# Reshaping a nanobody against a DNA breaking-rejoining protein

The target is a DNA breaking-rejoining protein from Xanthomonadales: MAVLLAMAGTASAADPACKTNFKQEGKFMTGRSFTTFDTVPGVNVSTAYKRIYAEGTKSGLRVASSDEKAGVISFEQPNGGVDFTGAKATLPWNVVIEAQGKKDVKITVTKTTPGGFSTSTDFQITSMCAVIDAAR

The starting nanobody, numbered sequentially rather than by an antibody scheme: EVQLVESGGGLVQPGGSLRLSCAASGFTFSDYGFSWVRQAPGKGLEWVSYINEGGNDINYADSVKGRFTISRDNSKNTLYLQMNSLRAEDTASYYCARMSNDGIPEVVWGQGTLVTVSS

Co-folded model of the target and the binder:
């Protein structure tokens, strides 16, 4: 058990928390759910919300709905790919920003793909972590 | 030029085995997930199996679970389908498909290989 060694000042090759927290559920033909989260220190919900909203729209996501006070943003990813029949889909993203103590937030990102869609696991991790990182 | 070439089909008796191969060229094989898809005579396309780029997300249609095994060898740019305990209803043309990936909205198909399961 080497988890505590990173706190001892040893240089660590450990992955960032949003990568280690990443989960994929579901099956190819019935659909996938991808979820990750991280705590972002030194920001409040409103600031994290504004930064994530700006980054999502800059990156080509469309805001489907949002509520700054609640810390919730739902995006749609246009041109999310095609299934094996050539059918196209828009992929939903959900971002939940929760205050964690007085100075921090926990940010949870969920994305889904419908059945028959393929995507790279590394790309999902990278793109979802980028949304969390935008709040930093 | 992106190409997928299936091979290994043929005539086999019920209960027999076949191994299909799909040789890929013209793109970075390890960046993509793949499916096997079959089409029985006079029927529509039926998805058979999927494997992601890393080989750690593998799924099967209920009709083939426990009998078929999808695999890939990234060093040989080749996708495989091991088919065991074949039944007459497995008779079909089998296609490999390179699935869309990471903003590339294109599925690429091979030309197929025919599997006939008959007494």
């Amino acid at each position: 058990m080497a988890v505590l060694l990173a706190m001892a000042g040893t240089a660590s090759a450990a992955d960032p928390a949003c990568k280690t927290n990443f989960k994929q559920e579901g099956k190819f033909m019935t659909g996938r759910s991808f979820t990750t989260f991280d705590t972002v220190p030194g920001v409040n919900v409103s600031t994290a919300y504004k930064r994530i909203y700006a980054e999502g729209t800059k990156s080509g996501l469309r805001v489907a709905s949002s509520d700054e006070k609640a810390g919730v943003i739902s995006f749609e990813q246009p041109n999310g790919g095609v299934d094996f029949t050539g059918a196209k889909a828009t992929l939903p993203w959900n971002v939940v920003i929760e205050a964690q103590g007085k100075k921090d937030v926990k940010i949870t990102v969920t994305k889904t793909t419908p059945g028959g869609f393929s995507t790279s696991t590394d790309f999902q991790i990278t793109s979802m972590c980028a949304v969390i990182d935008a709040a930093r | 030029e992106v190409q997928l070439v299936e091979s290994g089909g043929g005539l086999v008796q019920p209960g027999g085995s076949l191994r299909l191969s799909c040789a890929a060229s013209g793109f970075t094989f390890s960046d993509y997930g793949f499916s096997w898809v079959r089409q029985a005579p006079g029927k529509g396309l039926e998805w058979v199996s999927y494997i992601n780029e890393g080989g750690n997300d593998i799924n099967y249609a209920d009709s083939v679970k426990g009998r078929f095994t999808i695999s890939r060898d990234n060093s040989k740019n080749t996708l495989y389908l091991q088919m065991n305990s074949l039944r007459a209803e497995d008779t079909a043309s089998y296609y490999c498909a390179r699935m869309s990936n990471d903003g590339i909205p294109e599925v690429v198909w091979g030309q197929g290989t025919l599997v006939t399961v008959s007494s």

Every structure and outcome here is a prediction, and none comes from a measurement.

## CDR2 and CDR3 along the target's S118 to Q124 stretch

Round 1 tries Y50F in CDR2, where the binder's tyrosine rests against target F28 and S118 and hydrogen-bonds to that serine. Does Y50F weaken or strengthen the grip?

Prediction: It weakens it, so Y50 stays. Phenylalanine keeps the packing but has no hydroxyl, which suggests that the bond to target S118 matters.

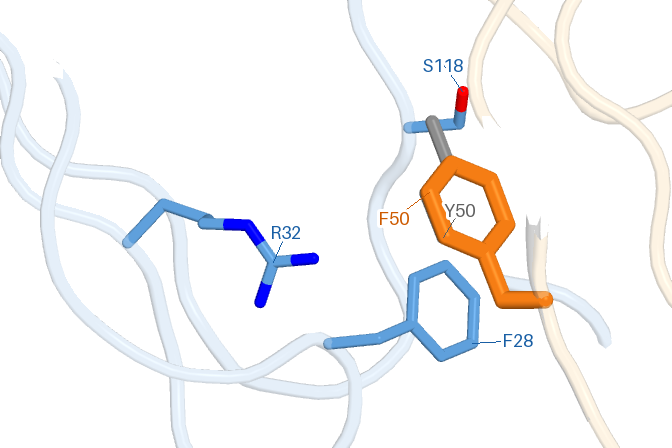
Y50F beside target F28, R32 and S118, with the old binder laid onto the new pose, the old side chain gray, the new one orange and target residues blue. Each close-up shows one of several predicted models, with close polar atoms joined by dashes; the discussion ignores those that don't recur across predictions.

Round 2 tries D102V in CDR3, replacing an aspartate that lies against target F123. Is this variant better, worse or the same as the best design so far?

Prediction: Worse, and it is dropped. Valine might seem a natural partner for an aromatic ring, but it cannot be placed reliably, so contacts offer no explanation.

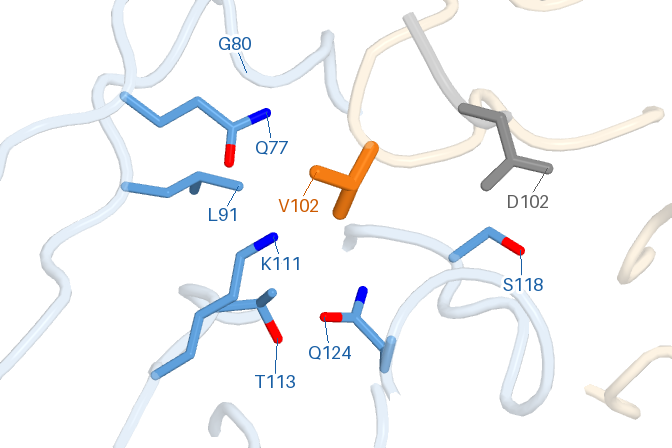
D102V with target residues including Q77, K111, S118 and Q124.

Round 3 brings E53D. The binder's glutamate sits against target S120 and hydrogen-bonds to the backbone of target T121. Gain, loss or no change?

Prediction: Gain, and E53D is carried forward. Aspartate stays against target S120 and now hydrogen-bonds to it, while binder Y50 picks up a bond to the backbone of target T119. The shorter side chain may let CDR2 settle more comfortably with the same charge.

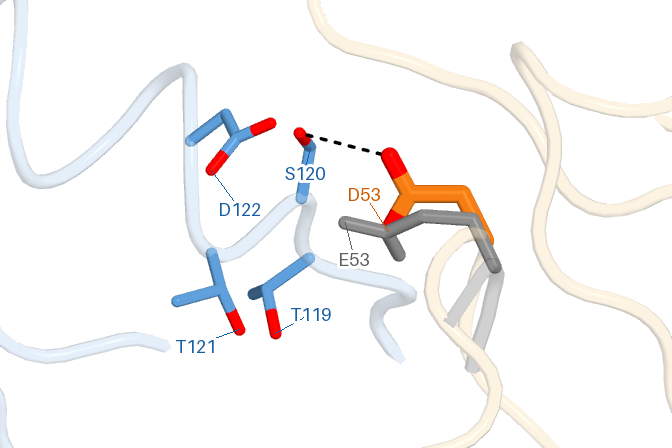
E53D with target T119, S120, T121 and D122.

Round 4 combines Y50L+S100N+D102E. Binder Y50 touches target F28 and bonds to S118 and the T119 backbone. Binder S100 bonds to the backbone of target V82, and binder D102 meets target F123. Does the combination loosen or tighten the hold?

Prediction: It loosens it greatly, and nothing is kept. None of the new residues has a dependable modelled position. Losing the tyrosine is a plausible cause given round 1, but the mutations cannot be separated here.

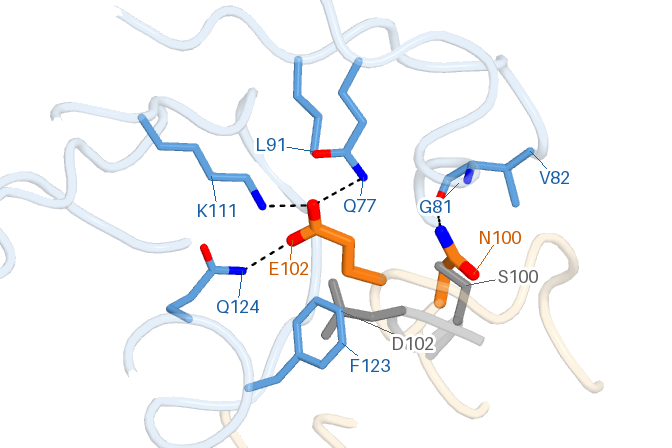
D102E and S100N with target residues including G81, V82, F123 and Q124.

Round 5 tries Y50Q+N59Y+D102E. Binder Y50 and D102 start with the same partners as before. Binder N59 lies against target K27 and F28, bonding to the F28 backbone and to target R32. Better, worse or the same?

Prediction: Far worse, so the design with E53D alone stands. The pose is again uncertain. Removing the ring at position 50 or adding one at 59 could each disturb the fit around target F28.

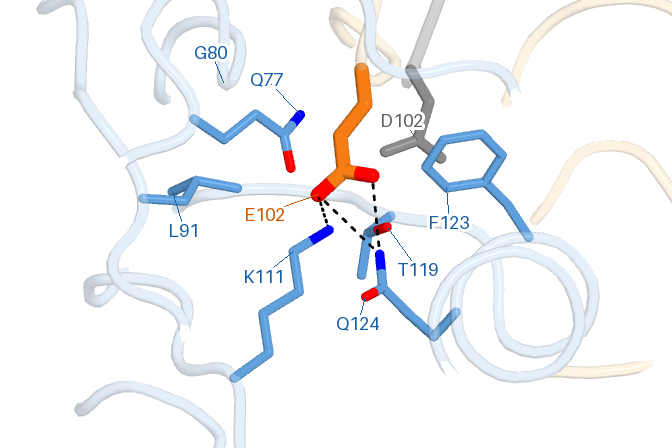
D102E with target residues including Q77, T119, F123 and Q124.

Round 6 takes D102E alone, lengthening the acidic side chain that rests on target F123. Gain, loss or no change?

Prediction: Gain, and D102E joins E53D. Glutamate keeps the contact with target F123 and adds a hydrogen bond to target Q124, probably thanks to its extra reach. A useful mutation can evidently hide inside a poor combination, as in rounds 4 and 5.

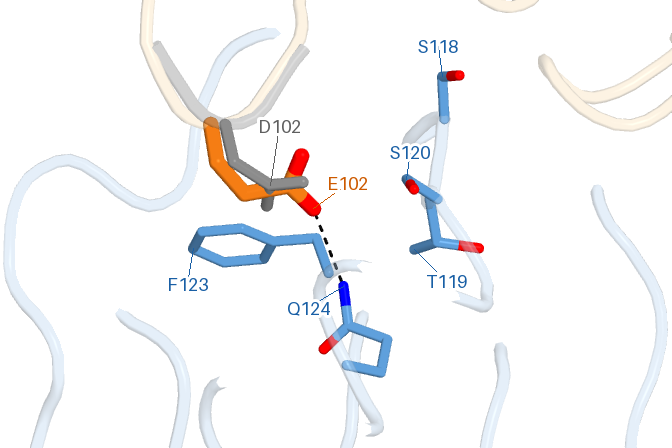
D102E with target S118, T119, S120, F123 and Q124.

Round 7 applies D53E+N56G+E102D. Binder D53 bonds to target S120, binder N56 only grazes target T121, and binder E102 engages target F123 and Q124. Does this weaken or strengthen the grip?

Prediction: It weakens it sharply, and the set is discarded. E53 bonds to target S120 and the T121 backbone, D102 touches target F123 and bonds to the S120 backbone, and G56 makes no lasting contact. These contacts do not explain the drop. Undoing the earlier gains probably contributes, and glycine may make the loop floppier.

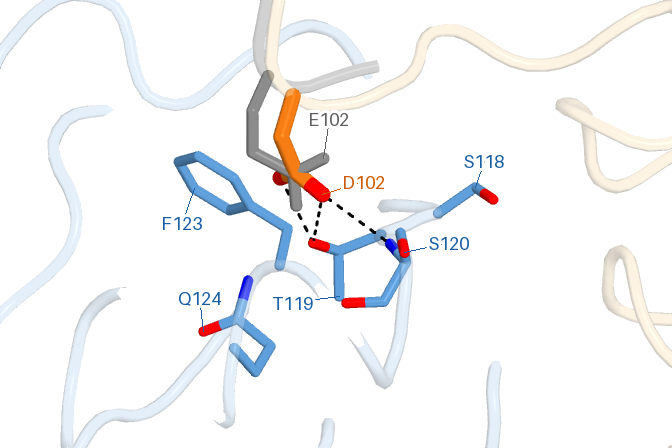
E102D with target S118, T119, S120, F123 and Q124.

Round 8 tries D53Y+N59G+S100Y. All the outgoing residues make hydrogen bonds: D53 to target S120, N59 to target R32 and the F28 backbone, and S100 to the target's V82 backbone. Is the variant better, worse or the same?

Prediction: Far worse, and it is set aside. The new residues cannot be located with confidence. Swapping small polar groups for bulky rings or glycine may spoil both shape and bonding, though no single mutation can be blamed.

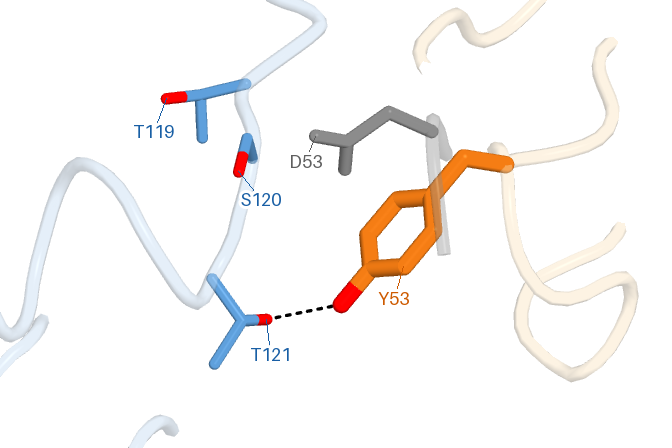
D53Y with target T119, S120 and T121.

## Around target K27, F28 and R32

Round 9 makes N59I, replacing the asparagine that lies on target K27 and F28 and bonds to R32 and the F28 backbone. Gain, loss or no change?

Prediction: Loss, so N59 stays. Isoleucine retains only the packing against target F28. Its side chain cannot form hydrogen bonds, which is the likely cost.

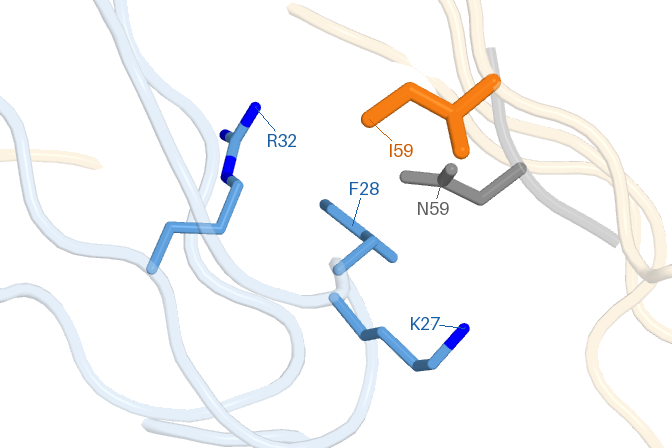
N59I with target K27, F28 and R32.

Round 10 combines S35I+D53S+E102Y. Binder S35, in CDR1, just brushes target F28. Binder D53 bonds to target S120, and binder E102 meets target F123 and Q124. Does the hold loosen or tighten?

Prediction: Neither, it is essentially unchanged, and the best design so far stays. I35 packs against target F28 and F84, while binder W47 loses touch with F84. S53 hardly reaches target S120, and Y102 keeps target F123 without the Q124 bond. New nonpolar contact may be offsetting lost polar contact.

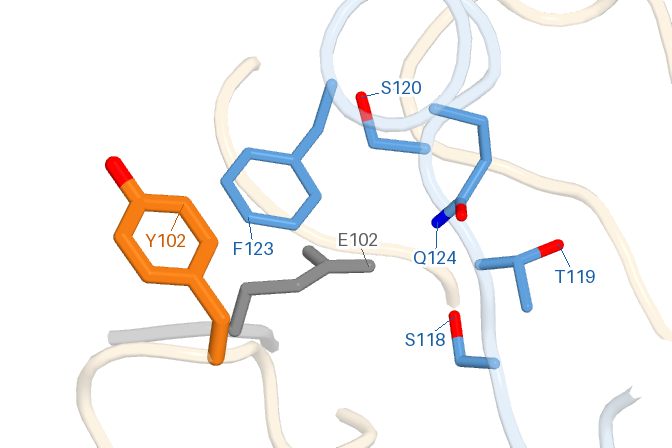
E102Y with target S118, T119, S120, F123 and Q124.

Round 11 tries D57F in CDR2. The aspartate hydrogen-bonds to target Q24 and forms a salt bridge with target R32. Better, worse or the same?

Prediction: Better, and D57F is carried forward. The ring lies against target Q24, K27 and R32. Binder D53 switches its hydrogen bonding from target S120 to T121, and binder S35 meets target F84. Binder Y50 loses its bond to target T119, as does binder N59 to target R32.

Long polar side chains have carbon-rich stems, and covering them may be worth more than a salt bridge that competes with water.

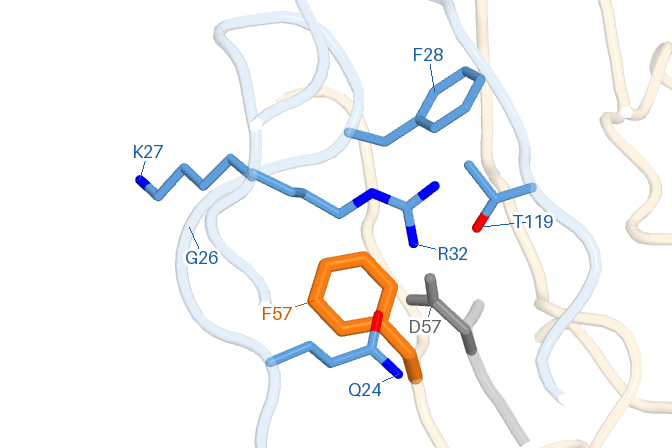
D57F with target residues including Q24, K27, F28 and R32.

Round 12 makes N59D. The asparagine at this point rests on target K27 and F28 and bonds to the F28 backbone. Gain, loss or no change?

Prediction: Loss, and the variant is not kept. Aspartate preserves those contacts and adds a salt bridge to target K27. Elsewhere, binder D53 regains its bond to target S120, while binder M99 comes away from target F28. That lost packing may matter, but the contacts give no clear explanation.

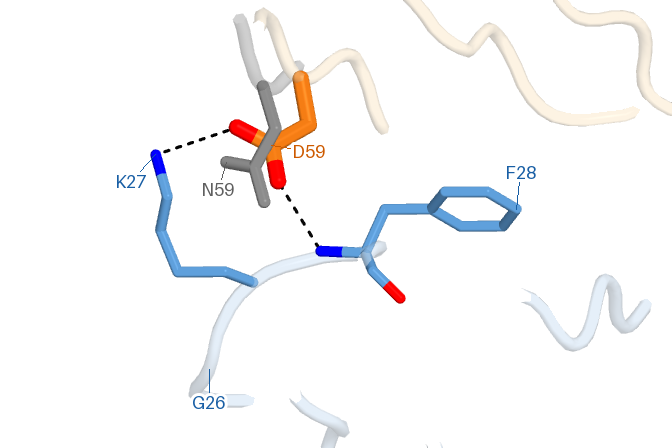
N59D with target G26, K27 and F28.

## CDR3 and the target's V82 to F84 segment

Round 13 tries A97R at the base of CDR3, where alanine makes only glancing contact with target F84. Does it weaken or strengthen the grip?

Prediction: It weakens it greatly, so A97 stays. Arginine packs against target F84 and bonds to its backbone. However, binder S35 loses that phenylalanine, and binder D53 trades its bonding with target T121 for S120. The large, charged side chain may be costly to bury and may nudge the binder out of position.

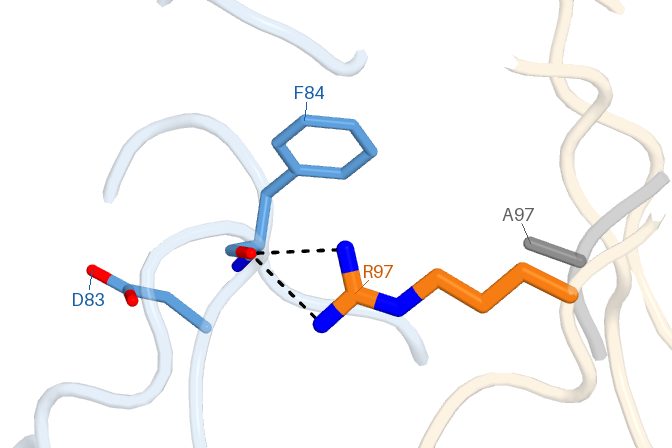
A97R with target D83 and F84.

Round 14 makes S100M, replacing the serine that bonds to the backbone of target V82. Is this better, worse or the same as the best design so far?

Prediction: Far worse, and S100 stays. Methionine touches target V82, D83 and F117, and its backbone bonds to that of target S118. Binder E102 regains a bond to target Q124 but leaves T119. The bond to target V82 disappears, and binder S35 and V37 both lose target F84. As in round 13, added bulk seems to win local contacts at the expense of the fit around F84.

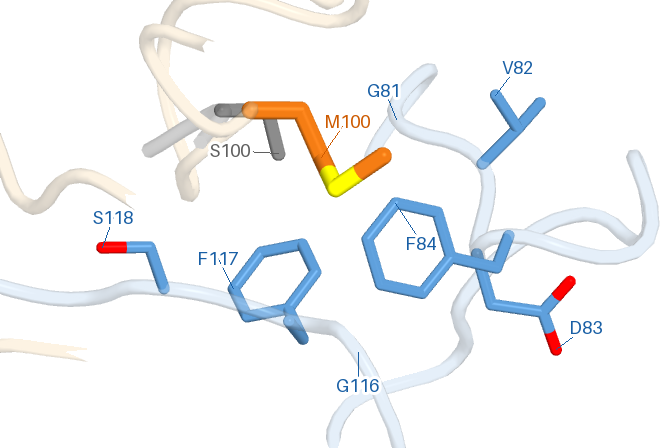
S100M with target residues including V82, D83, F84, F117 and S118.

## CDR2 and the target's Q24 to R32 segment

Round 15 combines G54N+N59D+G103E. Neither binder glycine has a persistent partner on the target, while N59 lies on target K27 and F28 and bonds to the F28 backbone. Gain, loss or no change?

Prediction: Gain, and all three are carried forward. D59 again adds the salt bridge to target K27, N54 skims target T121, and E103 finds no regular partner. Binder D53 stops packing against target S120.

Since N59D alone is a predicted loss, the result appears to depend on one or both glycine replacements. They might stiffen their loops, but the contacts do not settle the matter.

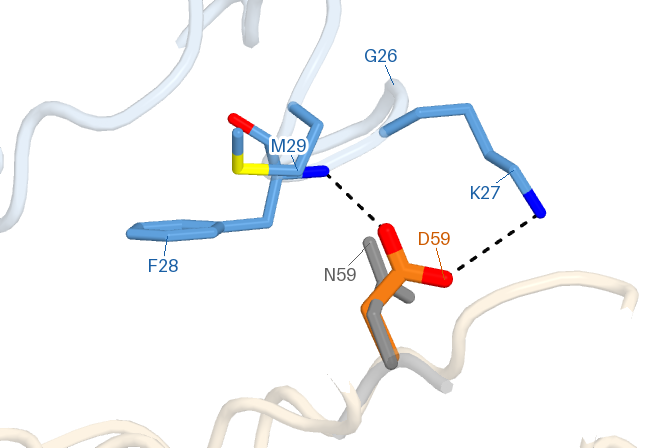
N59D with target G26, K27, F28 and M29.

Round 16 tries F57D, putting aspartate back where the ring rests on target Q24 and R32. Does the hold loosen or tighten?

Prediction: It loosens, so F57 stays. The bond to target Q24 and the salt bridge to R32 return, as does binder Y50's bond to the target's T119 backbone. Binder D53 moves from target T121 back to S120, and binder S35 loses target F84. This largely mirrors round 11, suggesting that the ring influences how the whole binder sits.

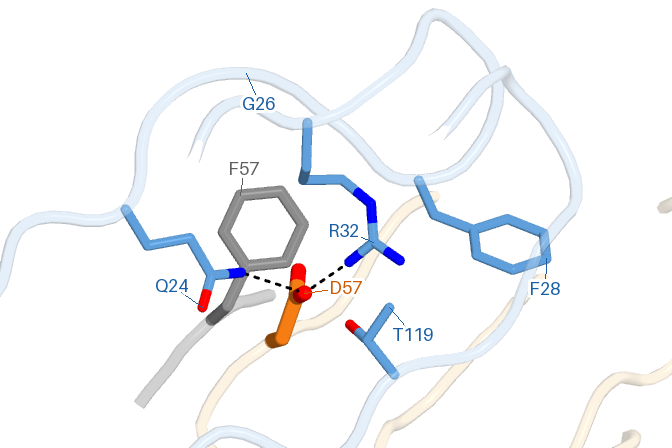
F57D with target residues including Q24, F28, R32 and T119.

## The whole interface

The best design overall carries E53D+G54N+D57F+N59D+D102E+G103E. It is predicted to bind far better than the start, and its interface is modelled with confidence.

Its sequence is: EVQLVESGGGLVQPGGSLRLSCAASGFTFSDYGFSWVRQAPGKGLEWVSYINDNGNFIDYADSVKGRFTISRDNSKNTLYLQMNSLRAEDTASYYCARMSNEEIPEVVWGQGTLVTVSS

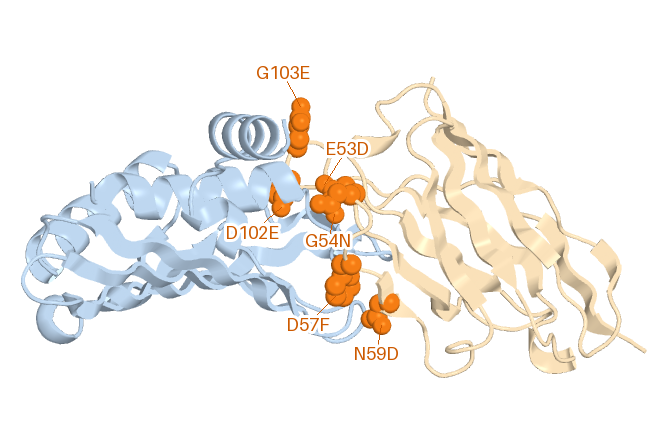
The final complex, with the target pale blue, the binder pale orange and side chains that differ from the start as orange spheres.

The predictions favor a binder that covers target F28 and F84 with aromatic and other nonpolar side chains. Binder W47 and M99 touch both, while S35, V37 and W109 also meet F84. Position 50 does best with tyrosine, whose ring packs against target F28 and whose hydroxyl can bond to target S118.

Around that core, they favor a short acid at binder position 53 beside target S120 and T121, the longer glutamate at 102 against target F123, and phenylalanine at 57 across target Q24 and R32. Position 59 suits a small polar side chain that bonds to the target's F28 backbone, with aspartate coming out ahead only alongside G54N+G103E.

The predictions argue against removing the binder's Y50 hydroxyl, placing isoleucine at 59 or valine at 102, and putting long side chains at 97 or 100. At those last two positions they favor the small alanine and serine, which leave the packing around target F84 intact.